Side-chain edits in a nanobody directed at an Aspergillus oryzae FAD-binding protein

A surface crowded with charges of both signs is a difficult one to bind, because each charged group must give up some of its water and find a suitable partner in return. This was the problem posed by a largely helical site on an FAD-binding domain-containing protein from Aspergillus oryzae, and the binder was a nanobody of 126 residues. All structures and outcomes described here were computed, and none was measured in an assay.

Target sequence (possibly one domain of the full protein): MVAPATHDEVAKVFHNWSPPIRDLIAKFPEKLMKWGIFDMADHPAPTYASGRVAILGDAAHASTPFLGAGGAMGIEDALAMASAMQIVRDAETSAATIPAALQAFSAVRLERSQWLVQSSREMGAIFQCRDPSAGSDGNRWRVEAEQRTKKIWEFDVDGMVEQIRLEFEQRMAKAAHHLKEFMSCPAE

Starting nanobody sequence: EVQLQASGGGLVQAGGSLRLSCAASGRTLRFFATAWFRQAPGKEREFVTAIAGSKGRTSYTDSVKGRFTISRDNAKNTVYLEMNSLKPEDTAVYYCATDKYPGGPPSDRESDYDYWGQGTQVTVSS

In silico complex, binder last:
């Protein structure tokens, strides 16, 4: 994902750019780092949990950096998982408790995190196709970035925690009902 | 499947009041931004107001501030629009819509809302 780069490598990439830009690049350090850009938009995980196992962060929803929110999404995942595990601590123990909590985590995190993966790829495409000569393309990039960033920034974390509790309770109620039907069906 | 049912429209005299309802099934509105948009005959649909999930932050277009109030009843899974001091310019079909993704802001952009109700007609006579 990260590899060393040199001043000459960067200068070669930008050799056709304007003199002010080339002057800026000339001020770069001799040793640099370059980043590989990868995402999971083509192969989204269908779920983040199975049984007693869950995935989170980049393992679940690696995104390109074009919205700068991959780390923040991982922090949100950590909060969601901590909330799910606190619910497990407080709940009556059964075979369904941990799987239900992890499924609640997955159900609540799936759509938002995969929206970020897709949204970040879209911002990358807009940025890379942008005509630097200005006009509507430059304005479009800024408007799109503001809208998407607002959706990231103005996220209701407390609502997420409450939603996880609701999802857990629904799944526990369903599991209890299914067990009662199975145990109470003597001979059909 | 998420379904929204907008209701409460009708004919009212200028200066009068109406209350619109947006009842949801297949989704708890508590966690999702919900908005009202309106479309007058021959005009583009425009933002009226929105309410965010959980904490219920609101946003209003300038022309309705002080006259319209958005609210949510989580027990009934319903968002309301109280319309007071109605003007003939408020005549439109009113649509409710909700965000697919939880925790979003009370956005004024149509593209931020994925599920839409059928709408309810409000007519304000002079």
């Amino acid at each position: 994902m990260v590899a060393p780069a040199t001043h000459d490598e960067v200068a070669k990439v930008f050799h056709n750019w304007s003199p002010p830009i080339r002057d800026l690049i000339a001020k770069f350090p001799e040793k640099l780092m370059k980043w590989g850009i990868f995402d999971m938009a083509d192969h989204p995980a269908p779920t983040y949990a199975s049984g007693r196992v869950a995935i989170l962060g980049d393992a679940a929803h690696a995104s390109t950096p074009f919205l700068g929110a991959g780390g923040a999404m991982g922090i949100e995942d950590a909060l969601a998982m901590a909330s799910a595990m606190q619910i497990v601590r407080d709940a009556e123990t059964s075979a369904a408790t941990i799987p239900a909590a992890l499924q609640a985590f997955s159900a609540v995190r799936l759509e938002r995190s995969q929206w970020l993966v897709q949204s970040s790829r879209e911002m990358g495409a807009i940025f890379q196709c942008r005509d630097p000569s200005a006009g509507s393309d430059g304005n479009r990039w800024r408007v799109e970035a503001e809208q998407r960033t607002k959706k990231i920034w103005e996220f209701d974390v407390d609502g997420m925690v409450e939603q996880i509790r609701l999802e857990f309770e629904q799944r526990m109620a369903k599991a209890a009902h299914h067990l009662k039907e199975f145990m109470s069906c003597p001979a059909e | 499947e998420v379904q929204l049912q907008a209701s409460g429209g009708g004919l009212v005299q200028a200066g009068g009041s109406l209350r619109l309802s947006c009842a949801a099934s297949g989704r708890t509105l508590r966690f999702f931004a919900t908005a009202w948009f309106r479309q007058a005959p021959g005009k583009e649909r425009e933002f009226v107001t929105a309410i965010a999930g959980s904490k219920g932050r609101t946003s209003y277009t300038d022309s309705v501030k002080g006259r319209f109030t958005i609210s949510r009843d989580n027990a009934k899974n319903t968002v309301y629009l109280e319309m007071n001091s109605l003007k003939p310019e408020d005549t439109a079909v009113y649509y409710c819509a909700t965000d697919k993704y939880p925790g979003g802001p009370p956005s004024d952009r149509e593209s931020d809302y994925d599920y839409w109700g059928q709408g309810t007609q409000v007519t304000v006579s002079s």

Residues were numbered sequentially along each chain, without an antibody numbering scheme. On the target, a loop containing Glu154, Phe155 and Asp156 joined a helical stretch bearing Gln147, Lys150 and Lys151 to another bearing Asp158, Gly159, Glu162, Gln163 and Leu166. Glu111, Arg112 and Trp115 lay on a neighboring helix.

In the starting model, all three of the nanobody's binding loops met this surface. In CDR1, Arg30 formed a salt bridge with target Glu162, and Phe31 lay against the same helix. In CDR2, Lys55 and Arg57 paired with target Asp158 and Glu154, respectively. CDR3 covered the rest, including a salt bridge from Asp99 to target Lys151 and a backbone-to-backbone hydrogen bond from Gly103 to target Asp156. Each mutant was made from, and compared with, the best design so far.

The first mutant, Ser54Arg, replaced a CDR2 serine that only grazed target Asp156 and Gly159. The edit was predicted to diminish binding. Arginine could not be placed reliably, so no new contacts could be assigned. Its charge suited the nearby acids in principle, but the side chain may have been too large for a position so close to the target backbone.

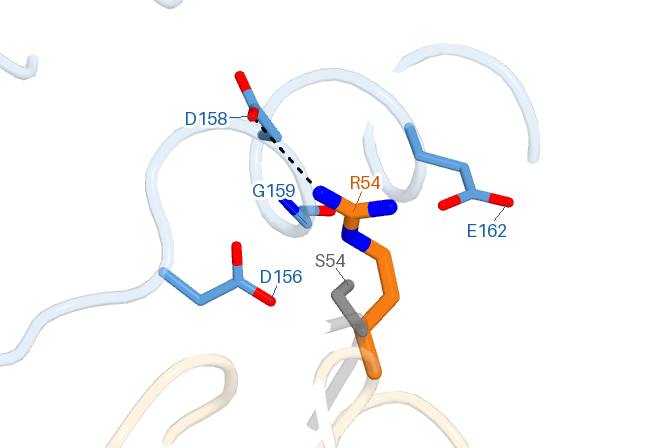
Ser54Arg beside target Asp156, Asp158, Gly159 and Glu162, with the old side chain in gray, the new one in orange and target residues in blue. Only one of the repeated predictions is pictured each time, with dashes for its possible hydrogen bonds; the text follows the consensus of the predictions, so the two can differ.

Ser54Asp exchanged the same lightly engaged serine for a short acid. The modelled interface deteriorated, and the starting design was retained. The position of the aspartate was uncertain, although a carboxylate near target Asp156 and Asp158 would plausibly have been repelled.

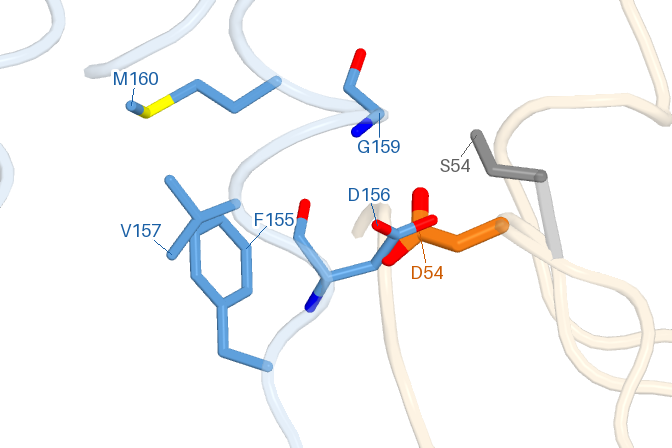
Ser54Asp, laid onto the earlier design's pose, with target Phe155, Asp156, Val157, Gly159 and Met160.

In CDR3, Arg109Tyr altered a residue that rested against target Gln147. This edit was computed to be favorable, and the mutant became the best design so far. Tyrosine kept the contact, and nanobody Asp112 also came to lie against Gln147. The gain may have come from removing a positive charge that had no acidic partner while keeping enough length to reach the glutamine.

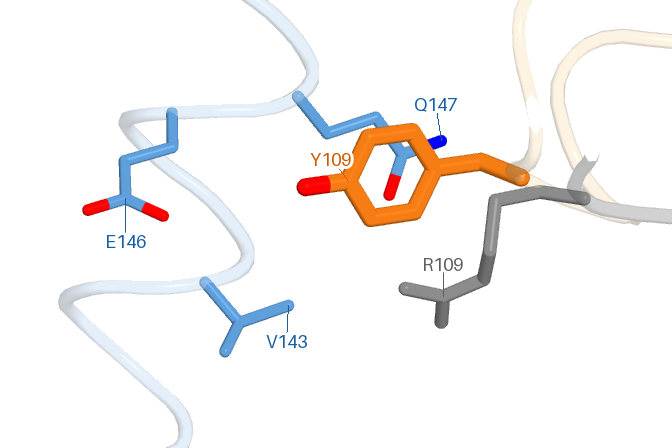
Arg109Tyr with target Val143, Glu146 and Gln147.

With Tyr109 in place, nanobody Ser54 formed a hydrogen bond to target Asp156, and Ser54Phe substituted an aromatic ring for its hydroxyl. Predicted binding diminished, and the edit was dropped. The models gave no dependable placement for phenylalanine. A bulky group unable to hydrogen-bond was probably a poor match for this confined, polar spot.

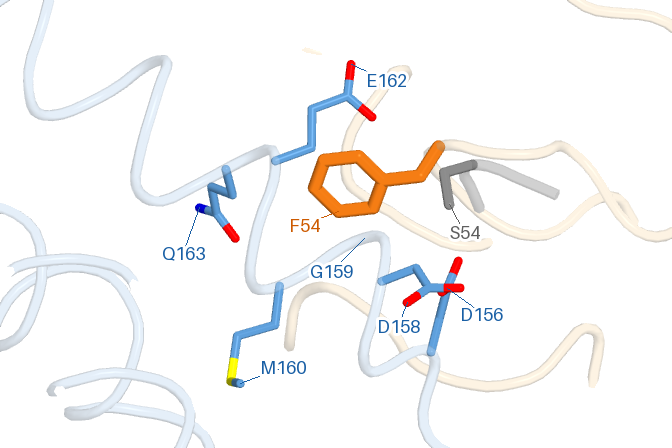
Ser54Phe with target Asp156, Asp158, Gly159, Met160, Glu162 and Gln163.

Tyr109Asp put a small, charged side chain in place of the ring that lay on target Gln147. The modelled interface deteriorated sharply, so tyrosine stayed. No trustworthy arrangement emerged for the aspartate, which left the cause open. It may have been too short to engage Gln147 as tyrosine had.

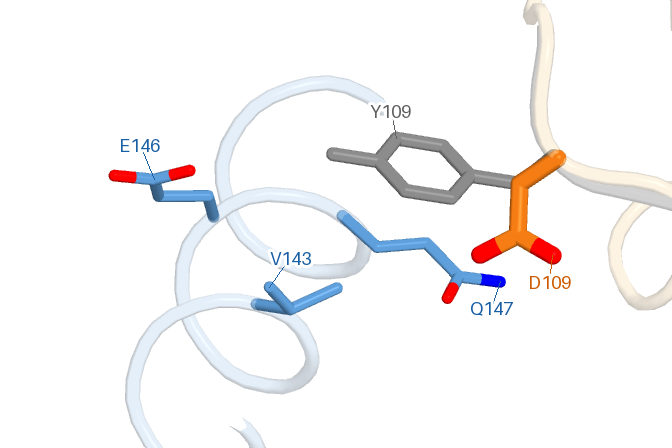
Tyr109Asp, superimposed on the earlier design's pose, with target Val143, Glu146 and Gln147.

Ser54Ala removed the hydroxyl from the CDR2 serine that was hydrogen-bonded to target Asp156. The edit was predicted to boost binding and was carried forward. Alanine bonded to Asp156 through its backbone, although nanobody Arg57 lost its salt bridge with target Glu154. This suggested that small size and an available backbone mattered more at position 54 than the hydroxyl itself.

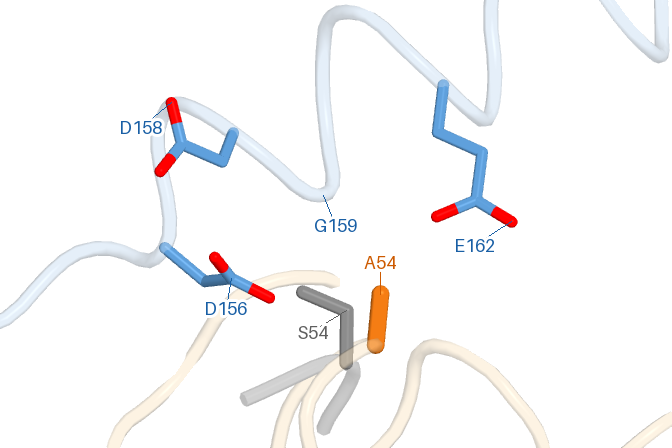
Ser54Ala with target Asp156, Asp158, Gly159 and Glu162.

Gly104Tyr added a large side chain at a CDR3 position that had made no persistent contact with the target. It was computed to be strongly unfavorable, and glycine was kept. Yet the tyrosine hydrogen-bonded to target Arg112 and lay against Arg112, Trp115, Lys151 and Phe155. Elsewhere, nanobody Arg57 traded a hydrogen bond to the backbone of target Glu154 for a salt bridge with it, Pro105 met target Lys150, and Asp112 paired with target Lys151. Nanobody Tyr101 lost contact with Lys151, and Ser111 lost its hydrogen bond to target Gln147. These contacts did not explain so large a setback. The loop may have needed glycine's flexibility, or the ring may have crowded its neighbors.

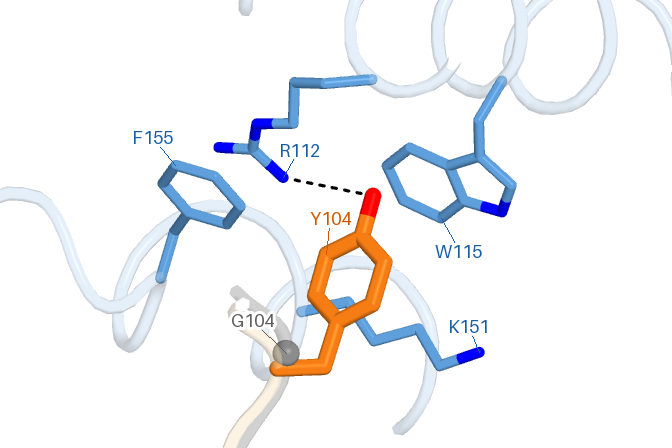
Gly104Tyr with target Arg112, Trp115, Lys151 and Phe155.

Lys55Arg changed the CDR2 residue that formed a salt bridge with target Asp158, while conserving its charge. This mutant was predicted to diminish binding and was not kept. Arginine preserved the salt bridge and also lay against Asp158, so the contacts offered no clear reason. Its broader guanidinium group may have fitted less comfortably than the amine of lysine.

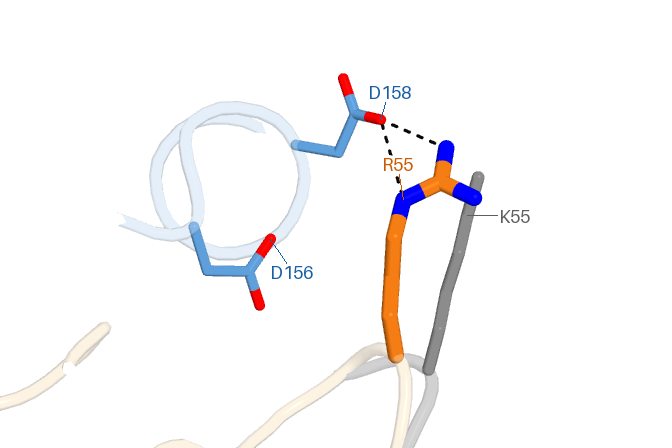
Lys55Arg with target Asp156 and Asp158.

Tyr101Met replaced a CDR3 ring that touched target Glu111, Trp115 and Lys151. The modelled interface improved, making this the best design so far. Methionine settled against Arg112, Trp115 and Lys151 of the target. Nanobody Lys100 and Pro102 now both touched Glu111, the lysine forming a salt bridge, while Arg57 lost its hydrogen bond to the backbone of target Glu154. The flexible, nonpolar methionine probably conformed better to the tryptophan ring and the aliphatic stems of the basic residues, and may have left Glu111 free for Lys100.

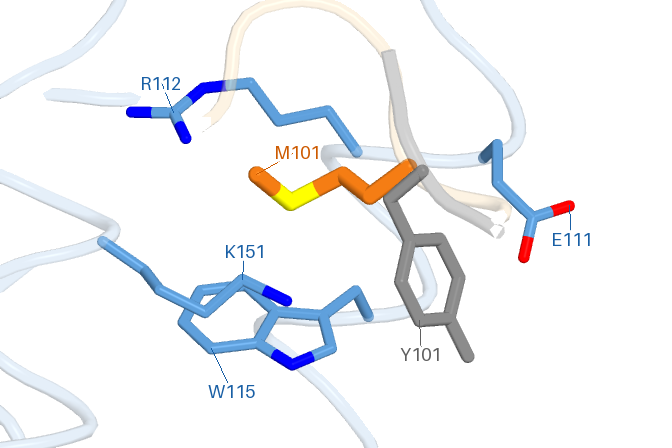
Tyr101Met with target Glu111, Arg112, Trp115 and Lys151.

The next mutant was Ala33Leu + Ala54Ser + Gly56Ala. Neither Ala33 in CDR1 nor Gly56 in CDR2 had touched the target consistently, whereas Ala54 had a backbone hydrogen bond to target Asp156. Together the edits were predicted to boost binding, and all three were carried forward. Ser54 kept the backbone bond and added hydrogen bonds to Asp156 and to the backbone of target Gly159. Leu33 and Ala56 still made no lasting target contact. Nanobody Tyr109 gained a hydrogen bond to target Gln147 as Ser111 lost its own, and the contacts of Asp99 with target Lys151 and of Pro102 with target Glu111 disappeared. Leu33 and Ala56 might have steadied the loops and so positioned the serine, but no edit could be credited individually, especially as alanine had earlier outperformed serine at position 54.

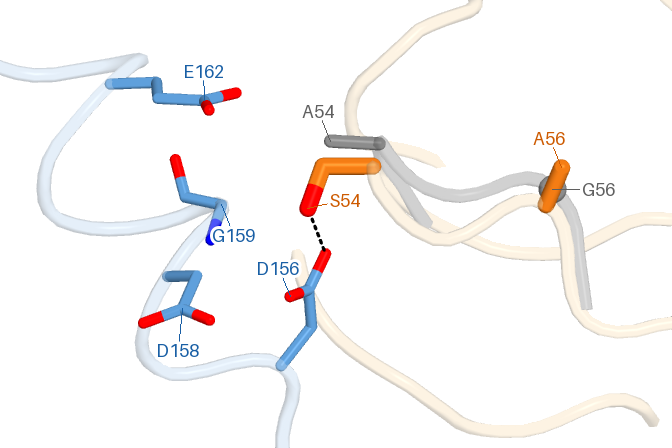
Ala54Ser + Gly56Ala with target Asp156, Asp158, Gly159 and Glu162.

Phe31Leu reduced the CDR1 side chain that spanned target Gly159, Glu162, Gln163 and Leu166. The edit was computed to be unfavorable, and phenylalanine remained. Leucine reached only Gly159 and Gln163. Nanobody Ser54 also lost its bond to the Gly159 backbone, and Lys55 no longer lay against target Asp158. The broad ring appeared to cover the flat patch of helix left by the glycine, and perhaps supported CDR2 as well.

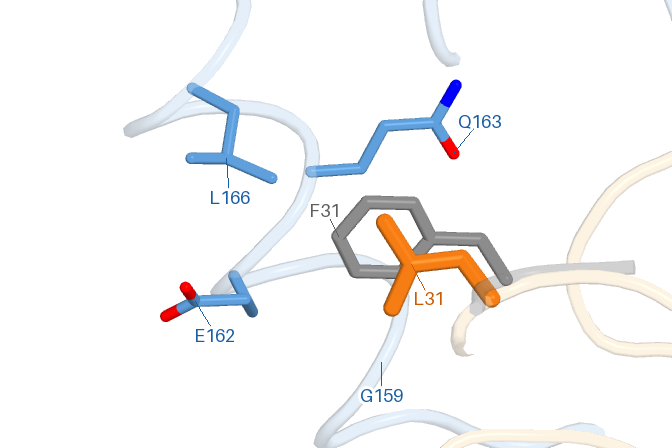
Phe31Leu with target Gly159, Glu162, Gln163 and Leu166.

Ser54Arg was then made in the current background, where the serine was hydrogen-bonded to target Asp156 and the backbone of Gly159. It was predicted to diminish binding greatly and was discarded. Arginine formed a salt bridge with Asp156 and lay across target Asp158 and Gly159, but the serine's hydrogen bonds were gone and nanobody Lys55 lost both its packing and its salt bridge with Asp158. The long side chain seemed to have won its ion pair by displacing a neighbor.

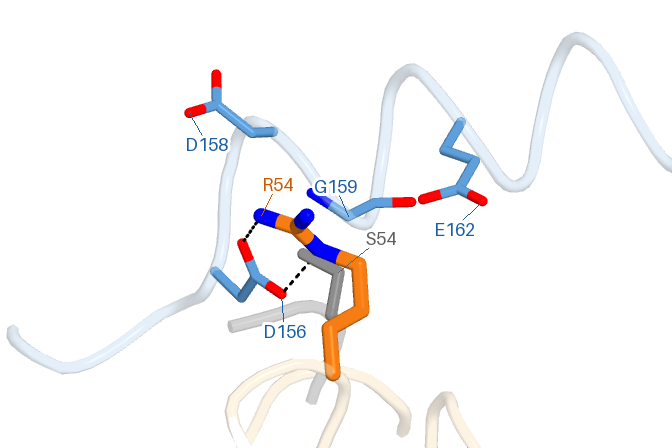
Ser54Arg with target Asp156, Asp158, Gly159 and Glu162.

Met101Tyr returned the original residue to CDR3, where methionine had been in contact with target Arg112, Trp115 and Lys151. The modelled interface deteriorated, and methionine was retained. Tyrosine lay against Glu111 and Trp115 of the target, nanobody Lys100 stopped packing against Glu111, and Tyr109 lost its hydrogen bond to target Gln147. The preference for methionine thus held in both directions, consistent with a ring that competed with Lys100 for space.

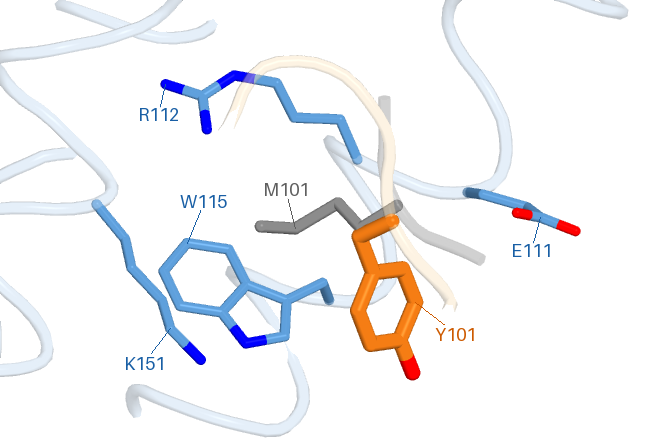
Met101Tyr with target Glu111, Arg112, Trp115 and Lys151.

Tyr109Glu replaced the tyrosine that both lay against target Gln147 and hydrogen-bonded to it. Predicted binding was essentially unchanged, and the best design so far kept its tyrosine. Glutamate made a hydrogen bond to Gln147 without the packing. Evidently neither a ring nor neutrality was essential here. The contrast with the shorter aspartate pointed to reach, although the two acids were tested in different backgrounds.

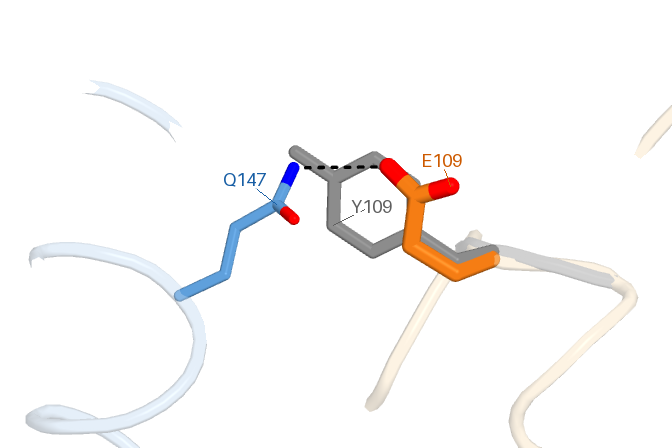
Tyr109Glu with target Gln147.

Ser54Pro placed a cyclic residue where serine had bonded to target Asp156 and the Gly159 backbone. The edit was computed to be unfavorable and was not adopted. Proline touched target Gly159 and Glu162 but made none of those hydrogen bonds. Nanobody Arg57 exchanged its salt bridge with target Glu154 for a bond to that residue's backbone, Phe31 lost contact with Gly159, and Tyr109 lost its bond to target Gln147. Proline lacks the backbone NH that serine and alanine could offer to Asp156, which likely explained why compactness alone was insufficient.

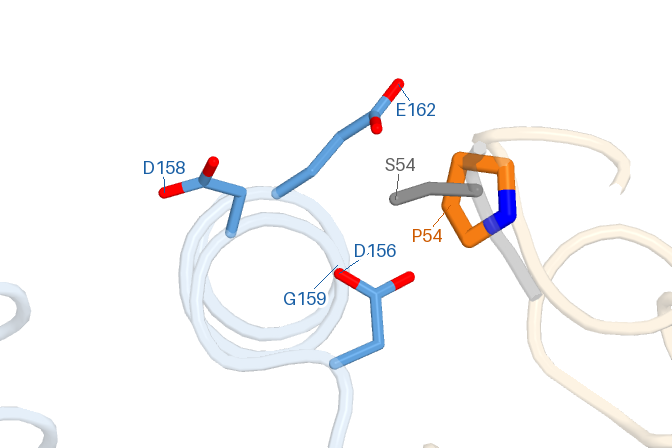
Ser54Pro with target Asp156, Asp158, Gly159 and Glu162.

The best design overall was Ala33Leu + Gly56Ala + Tyr101Met + Arg109Tyr, with position 54 back at its original serine. It was predicted to bind far better than the starting nanobody, and its interface was modelled with moderate confidence.

Final nanobody sequence: EVQLQASGGGLVQAGGSLRLSCAASGRTLRFFLTAWFRQAPGKEREFVTAIAGSKARTSYTDSVKGRFTISRDNAKNTVYLEMNSLKPEDTAVYYCATDKMPGGPPSDYESDYDYWGQGTQVTVSS

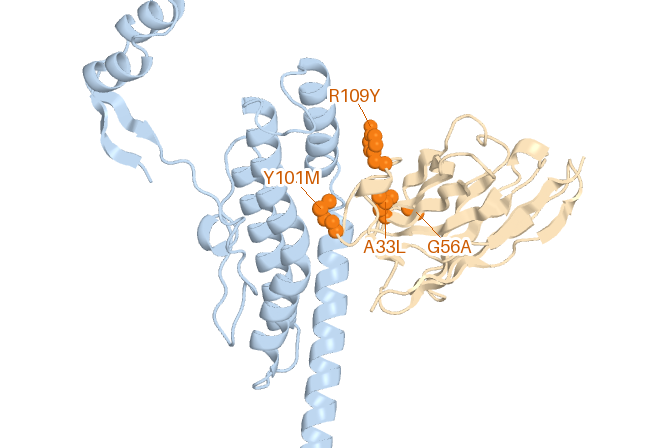
The whole final complex, with the target in pale blue, the nanobody in pale orange and side chains that differ from the start as orange spheres.

Taken together, the predictions favored a binder that met the target's acids with basic side chains: Arg30 at Glu162, Lys55 at Asp158, Arg57 at Glu154 and Lys100 at Glu111. Of these, only position 55 was varied, and there lysine was preferred to arginine. Nanobody Asp112 paired with target Lys151, Pro105 lay against target Lys150, Lys151 and Glu154, and the Gly103 backbone bonded to that of target Asp156. The models favored a broad aromatic ring at position 31 over target Gly159 and Leu166, and flexible, nonpolar methionine at 101 against target Arg112, Trp115 and Lys151. Position 54 called for serine or alanine, small and with a free backbone NH for target Asp156. Position 109 was best served by tyrosine or glutamate, both able to reach and hydrogen-bond to target Gln147. Leu33 and Ala56 were supported only in combination with Ser54. The predictions argued against bulk, charge or proline at 54, a smaller side chain such as leucine at 31, tyrosine at 101 or in place of Gly104, and aspartate or the original arginine at 109.